# A nanobody against an Actinomycetospora methyltransferase domain

The target is a methyltransferase domain-containing protein from Actinomycetospora, and the sequence may cover only one domain of it. The binder is a nanobody of 124 residues. All structures and mutation effects here come from computation, and none from experiment.

Target sequence: MSDVLTFSREFVRSPWTTASPWPTSTAACDVALAPLPDHGDPVVLELGAGAGATSAVVQRRLGGRGRHLAVEVNPRLAAVLAARFPAVEVLRDDAVDALAGLAARGERVDLVVSTLPLSLAEDRGFLAAAGALLTPTGALTQVQHSWARLLPWARAAERALHEAFEEVVVSRTIWRNAPPATVTLARRPRR

Starting nanobody: QVQLQESGGGLEQAGDSLRLSCAASGLTFSKYSMGWFRQAPGKEREFVAYISAKRGNTYYTNSVKGRFTISRDNAKNTVYLQMNSLKPEDTAVYYCARISLRSVRGNAPFEFYWGQGTQVTVSS

In silico complex, binder last:
């Protein structure tokens, strides 16, 4: 297993993934986790967990409640995640295969939190599959750089989200993130 | 189009081992996650084991963990279920399934393609 700092340095092209994620990452995570209830035993599915910046916030919010599944395709990052958070069910798979496995097992989730690339987020089949795993009151949130909304990918992703979900809302710009970020919330998956 | 044919079922004693095979027809077998399910008399079909397409990651229902092993051979378009330490409660028809995301809106967003099933009977 490689050094976590080495992985962080090699992948830092965006300030929001830097070694000090709490001040910046906490603000974005708070918005992305807004649909997470502070009661009961919710099931949280994290897509693209990386080294666990968002996972740490999810774990704190859950406080031992519910279940936390985290999907990370990179085996080294998945191993880091598993070592850092023993209570997290780490799925060392790509997101499509992980969703298929959850469906095969009959799993339902209350919140999907995604930091996956917008190109995957625009896939209607993927978004419909994620929606199908949600409970009726569940939600999906997608974190992205605010400047990414200027890219052609953003229009395609927004269309795909609206086709898959009845309610789609984009947050204000989160300036306390480096770089600034927005969060898209989707609820009530279409039947 | 997709055809899945299970084989290897039979009558076994408790504690014995048995290996099921599922031969798939189709040029894209390696692209799909595969699963084993079972249906005991009078019960609904239940999940047994799953193997992912890209990473080959495996998942098992709790009652079979440590006893059953799913594997795949993409060169032979075959998925296997090695069943060790068989128990009478493992008696069921075992089904192989290919699992994919549905590309067209309509029914459920996941497509399950089922085989014909193979009977496994375990006597005490």
């Amino acid at each position: 297993m490689s050094d976590v700092l080495t992985f962080s340095r090699e992948f830092v092209r965006s300030p929001w993934t830097t070694a000090s994620p709490w001040p910046t990452s906490t603000a974005a995570c708070d918005v992305a986790l807004a649909p997470l209830p502070d009661h009961g035993d919710p099931v949280v599915l994290e897509l693209g967990a990386g080294a666990g910046a968002t996972s740490a916030v999810v774990q704190r919010r859950l406080g031992g409640r519910g279940r936390h599944l985290a999907v990370e395709v990179n085996p080294r990052l998945a191993a880091v995640l598993a070592a850092r958070f023993p209570a997290v069910e780490v799925l060392r798979d790509d997101a499509v295969d992980a969703l298929a496995g959850l469906a095969a097992r009959g799993e339902r989730v209350d919140l999907v939190v995604s930091t996956l690339p917008l190109s995957l987020a625009e896939d209607r089949g993927f978004l419909a599959a994620a929606g199908a795993l949600l409970t009726p009151t569940g939600a999906l949130t997608q974190v992205q750089h605010s400047w990414a909304r200027l890219l052609p990918w953003a229009r395609a992703a927004e269309r795909a989200l609206h086709e898959a979900f009845e309610e789609v809302v984009v947050s204000r710009t989160i300036w306390r993130n480096a770089p600034p970020a927005t969060v898209t919330l989707a609820r009530r998956p279409r039947r | 189009q997709v055809q899945l044919q299970e084989s290897g079922g039979g009558l076994e004693q408790a504690g014995d081992s048995l290996r099921l095979s599922c031969a798939a027809s189709g040029l894209t077998f390696s692209k799909y996650s595969m699963g084993w399910f079972r249906q005991a008399p009078g019960k609904e079909r239940e999940f047994v084991a799953y193997i992912s397409a890209k990473r080959g990651n495996t998942y098992y229902t709790n009652s079979v963990k440590g006893r059953f092993t799913i594997s795949r051979d993409n060169a032979k378009n075959t998925v296997y279920l090695q069943m060790n330490s068989l128990k009478p409660e493992d008696t069921a028809v075992y089904y192989c399934a290919r699992i994919s995301l549905r590309s067209v809106r309509g029914n459920a967003p996941f497509e399950f393609y089922w085989g014909q099933g193979t009977q496994v009977t375990v006597s005490s």

Numbering runs sequentially along each chain and follows no antibody scheme.

The starting design lies across a target helix running from V96 to R105. The nanobody's CDR2 meets the acidic end, around target D93, D94 and D97. Its framework residues F37 and F47 cover target A104 at the other end. CDR3 lies against the same helix, with F110 touching target L99, A100 and A103, and reaches on to target A128, A129 and A132.

Each variant is compared with the parent sequence, meaning the best design up to that point. Mutations always refer to the nanobody.

## CDR2 and CDR3 around the helix

The first variant is R55L, in CDR2. The arginine hydrogen-bonds to the backbone of target V73 and rests against target V73 and D93. R55L is predicted to improve binding, and the variant becomes the parent sequence. The leucine gives up V73 and lies against target R92 and D93, while the nanobody's L101 gains target F126 and its P109 loses target A128. A plausible reason is that leucine covers this spot without placing a positive charge near target R92.

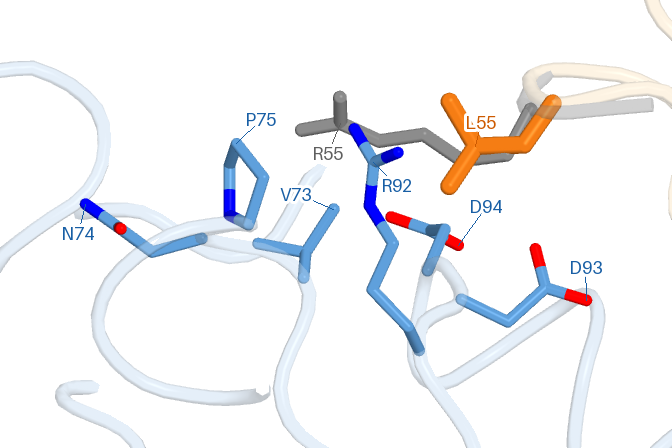
R55L near target V73, R92 and D93, with the old side chain in gray, the new one in orange and target residues in blue. Here and below, any dashes link polar atoms that lie close in one sampled model; the text follows the consensus of the predictions, so the two can differ.

L101F changes a CDR3 leucine that touches target V96, D123 and F126. Under L101F, predicted binding is essentially unaffected, so the parent stands. The ring keeps V96 and F126 and trades D123 for target A129, and the nanobody's K54 loses a salt bridge to target E122. The patch seems to accept either hydrophobic side chain.

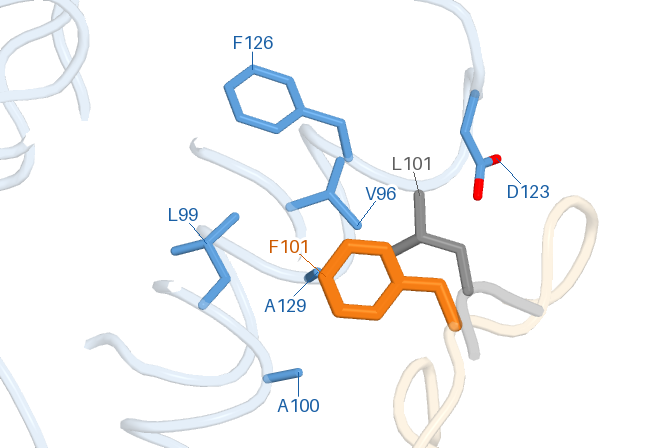
L101F among target V96, D123, F126 and A129.

Y50R and Y59R come together in CDR2. Y50 hydrogen-bonds to the backbone of target D97 and G101 and covers target A100 and G101, while Y59 leans on target R105. This variant's predicted affinity sinks far below the parent's, and it is dropped. R50 forms a salt bridge with target D93 and still touches G101, but the backbone hydrogen bonds and the A100 contact are gone. R59 puts a positive charge beside target R105. The lost tyrosine contacts and the repulsion could both contribute, and this variant cannot separate them.

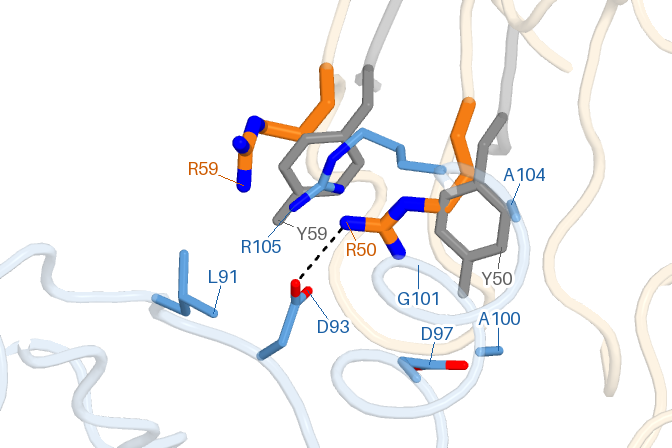
Y50R and Y59R with target D93, D97, A100, G101 and R105.

## CDR1 and CDR3 on the helix face

S33N alters a CDR1 serine that hydrogen-bonds to target D97. Taken on its own, S33N appears to favor binding in the model, and it joins R55L in the parent. The asparagine keeps the hydrogen bond and also fits against target D97 and A100. Elsewhere, the nanobody's I99 gains target A104 and its L101 loses target F126. The slightly longer side chain likely fills space beside the helix while still giving the aspartate a polar partner.

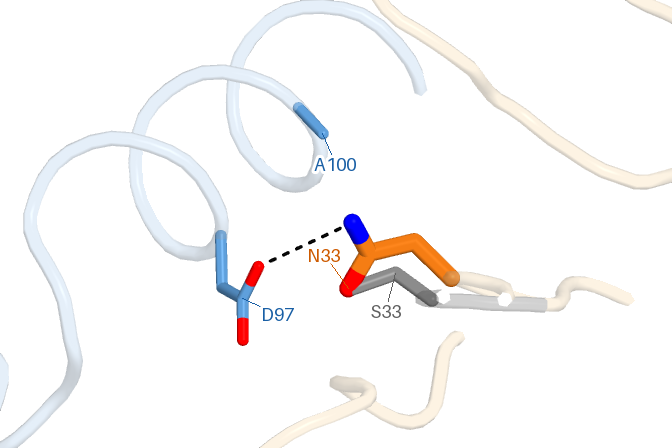
S33N beside target D97 and A100.

F112N replaces a CDR3 phenylalanine that rests on target A104. By the calculations, F112N appears to compromise binding, and it is not kept. The asparagine makes no lasting contact with the target, though the nanobody's L101 picks up target G125. An alanine side chain offers only a methyl group, which a broad nonpolar ring presumably covers better than a small amide does.

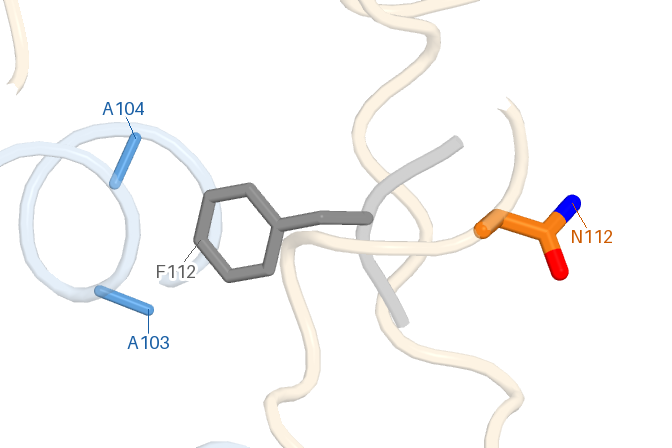
F112N near target A103 and A104.

The next variant pairs V104E with F112W, both in CDR3. The nanobody's V104 only grazes target D123 and G125, and F112 sits on target A104. The pair probably makes no difference to predicted binding, and the parent stays. E104 has no persistent partner on the target, while W112 spans target A103 and A104. This fits a need for a large nonpolar side chain at 112, although the two mutations could be offsetting each other.

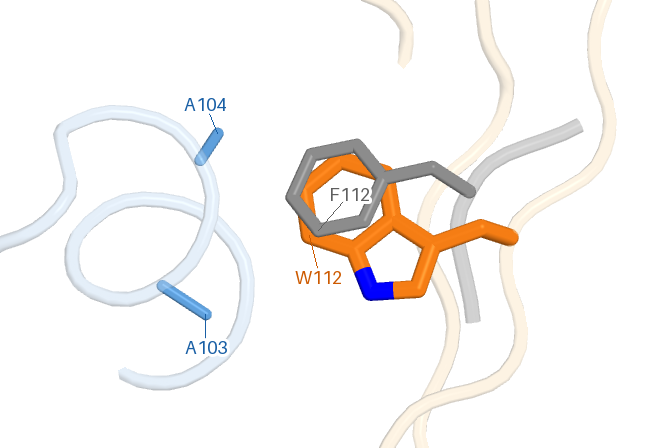
F112W over target A103 and A104.

## The acidic patch and the flanks of the site

S52N changes the CDR2 serine that hydrogen-bonds to target D93 and touches target D97. Under S52N, computed binding is far worse, and the serine stays. The asparagine makes the same kinds of contact, but its neighbors are disturbed. The nanobody's N33 no longer fits against target D97 and A100, and its K54 loses a backbone hydrogen bond to D97. New contacts from Y50 to target A104 and from F110 to target A132 do not compensate. The space between the aspartates may be too tight for the longer side chain.

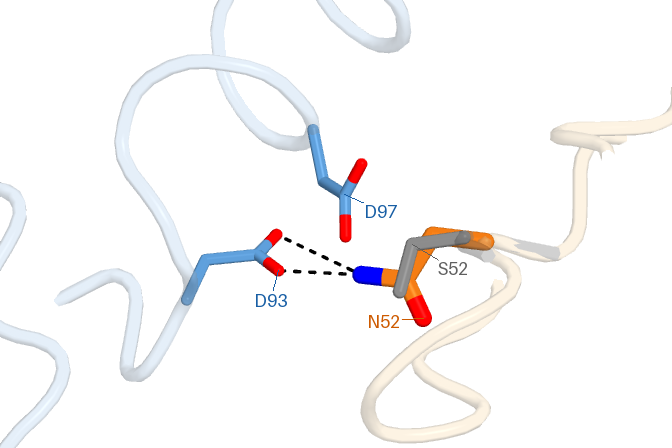
S52N between target D93 and D97.

L101F is tried again, now in a parent carrying S33N, where the leucine touches target A129. The variant's predicted affinity stays about level with the parent's, and leucine is retained. The ring reaches target V96 and G125 as well as A129, and the nanobody's F110 gains target A132. As before, the larger side chain brings no clear benefit, even with a wider footprint.

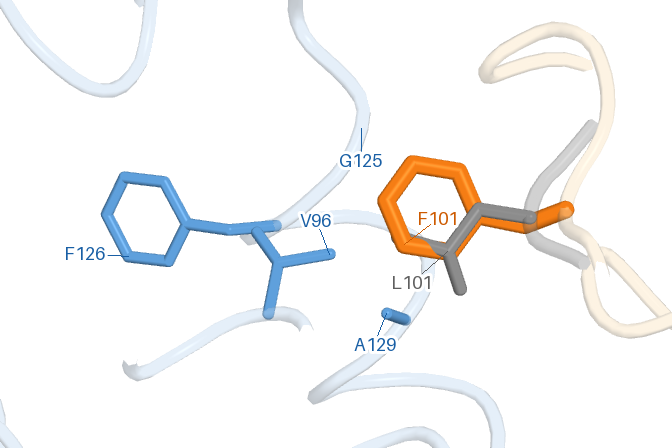
L101F among target V96, G125, F126 and A129.

Y50G and S52W are made together. Y50 covers target A100 and G101 and hydrogen-bonds to the helix backbone, while S52 contacts target D93 and D97. Taken together, they appear to strongly disfavor binding in the model, and both are discarded. G50 loses hold of the target. W52 lies over target D97, A100 and G101 and hydrogen-bonds to the D97 backbone, partly replacing the tyrosine. However, the nanobody shifts: its N33 loses its close fit to D97 and A100, and its F37 leaves target A104. Its Y59 gains a hydrogen bond to target D93 and its L101 reaches target G125. Relocating the ring seems to unseat the interface, though neither mutation can be blamed alone.

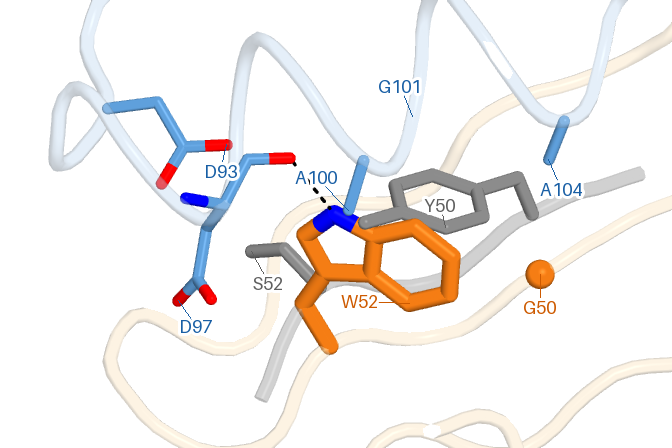
Y50G and S52W with target D93, D97, A100, G101 and A104.

Y59F removes the hydroxyl from a CDR2 tyrosine that touches target L91 and R105. In the calculations Y59F appears to be neutral, and it is not adopted. The phenylalanine stays against R105 and lets go of L91, which suggests that the hydroxyl contributes little.

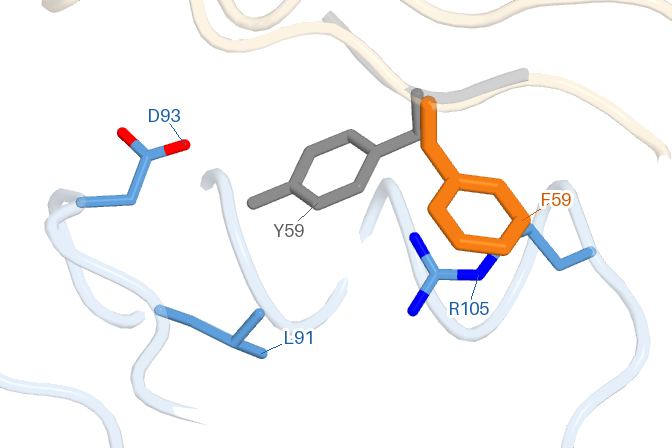
Y59F near target L91, D93 and R105.

G106P changes a CDR3 glycine with no stable contact to the target. It probably leaves modelled binding unchanged, so the parent stands. The proline just brushes target A128. This peripheral position apparently tolerates a rigid residue without profiting from it.

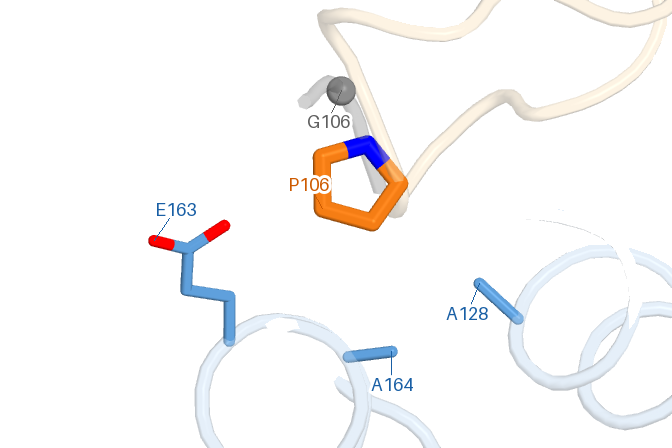
G106P near target A128, E163 and A164.

## The CDR2 turn and the CDR3 edge

N57S in CDR2 is combined with P109G in CDR3. N57 hydrogen-bonds to the backbone of target R92, and it both touches and hydrogen-bonds to target D93. P109 rests against target A132. Under this pair, predicted binding is better, and both mutations enter the parent. S57 keeps only the bond to the R92 backbone, G109 skims target A129 and A132, and the nanobody's A108 settles against target A128. The contacts do not readily explain the gain. Less crowding near D93 or a freer CDR3 could be responsible, but neither mutation is tested alone.

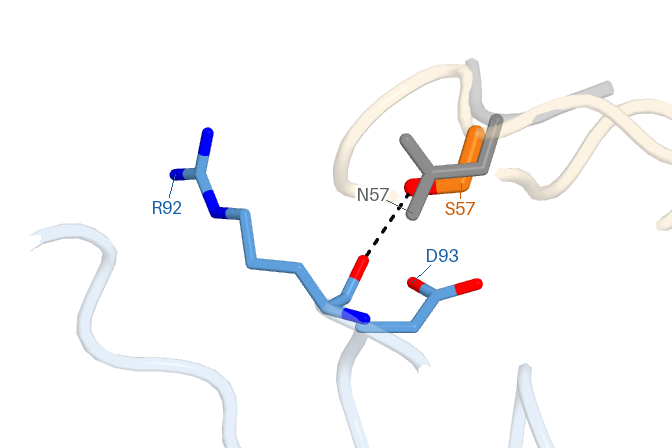
N57S beside target R92 and D93.

K54R changes a CDR2 lysine that lies against target D94, forms a salt bridge with it, and hydrogen-bonds through its backbone to target D97. The variant's expected affinity stays level with the parent's, and lysine remains. The arginine preserves these interactions and adds contact with D97, but it also comes close to the positive charge of target R124. The gain and the repulsion may cancel.

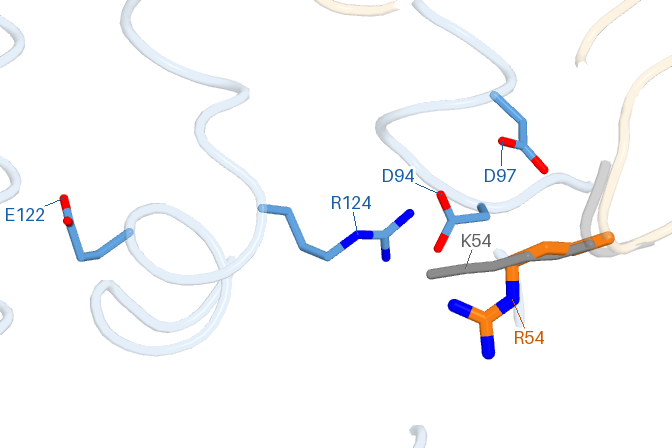
K54R among target D94, D97, E122 and R124.

S52T adds a methyl group to the serine that hydrogen-bonds to target D93 and touches target D97. On its own, S52T appears to weaken computed binding, and it is set aside. The threonine keeps the hydrogen bond and presses against both aspartates. The nanobody's S57 and Y59 gain hydrogen bonds to D93, and its Y50 reaches target A104. These added contacts do not account for the decline, but every larger residue tried at 52 is in a variant that fares worse, which points to limited room.

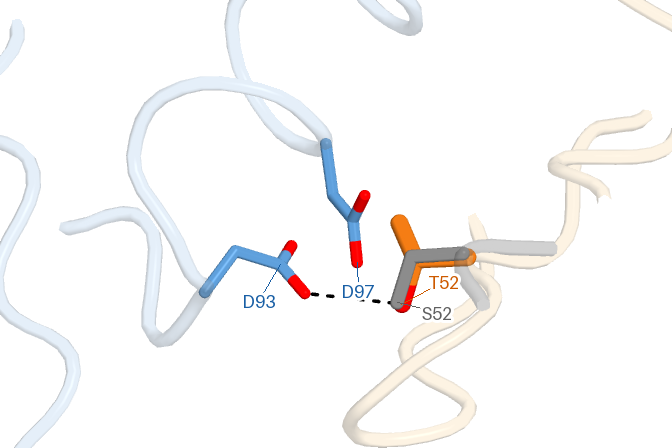
S52T between target D93 and D97.

R105K and A108W both lie in CDR3. The nanobody's R105 touches target E163, and its A108 touches target A128. In the predictions the pair appears to be neutral, and neither is carried forward. K105 has no sustained contact, while W108 spreads over target G125, A128 and A160. A loss at one position may balance a gain at the other, or both may matter little.

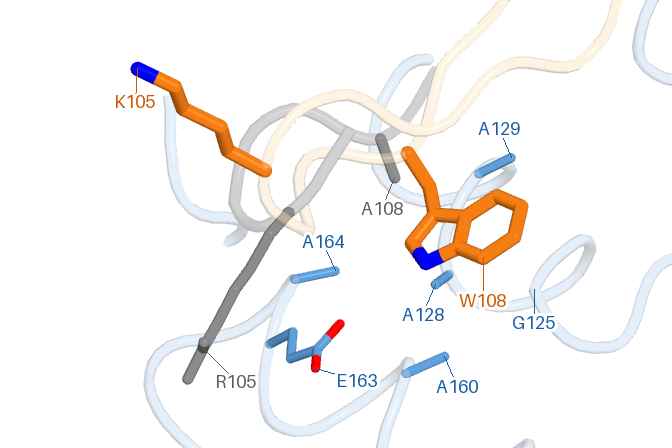
R105K and A108W near target G125, A128, A160 and E163.

## The middle of the helix

Y50L replaces the tyrosine that covers target A100 and G101 and hydrogen-bonds to the backbone of target D97 and G101. Y50L probably impairs binding in the model, and the tyrosine stays. The leucine touches only G101. The nanobody's Y59 moves from target R105 to target G101 and D93, and its I99 loses target A104. Glycine leaves the helix backbone exposed, and tyrosine likely suits that surface because it offers both a flat ring and a hydroxyl. Leucine, arginine and glycine all lack that combination.

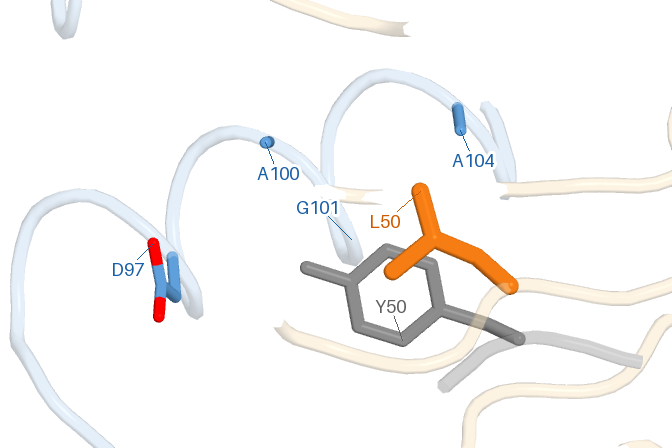
Y50L against target D97, A100, G101 and A104.

## What the target asks of a binder

The best design carries S33N, R55L, N57S and P109G. It is predicted to bind far better than the starting nanobody, and its interface is modelled with confidence.

Final nanobody: QVQLQESGGGLEQAGDSLRLSCAASGLTFSKYNMGWFRQAPGKEREFVAYISAKLGSTYYTNSVKGRFTISRDNAKNTVYLQMNSLKPEDTAVYYCARISLRSVRGNAGFEFYWGQGTQVTVSS

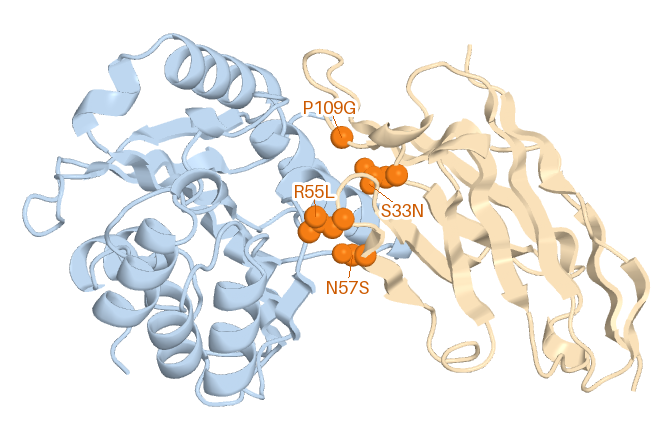
The final complex, with the target in pale blue, the nanobody in pale orange and side chains that differ from the start as orange spheres.

The predictions favor broad nonpolar cover for the small residues of the target helix, A100, G101, A103 and A104. On the nanobody, that means tyrosine at 50 and a large aromatic at 112. Its F37, F47, I99 and F110 also cover this face, though they are never varied.

At target D93 and D97, the predictions favor compact hydrogen-bonding side chains: serine at nanobody position 52 and asparagine at 33. Beside them, leucine is preferred to arginine at 55, and either lysine or arginine at 54 pairs with target D94. Serine at 57 and glycine at 109 are supported only as a pair. Position 59 accepts tyrosine or phenylalanine, and extra bulk at 101, 106 or 108 brings no clear predicted gain.

The computed results argue against enlarging S52, removing the tyrosine at 50 or putting a small polar residue at 112. A positive charge at 59, next to target R105, is also suspect, although it is never tested alone.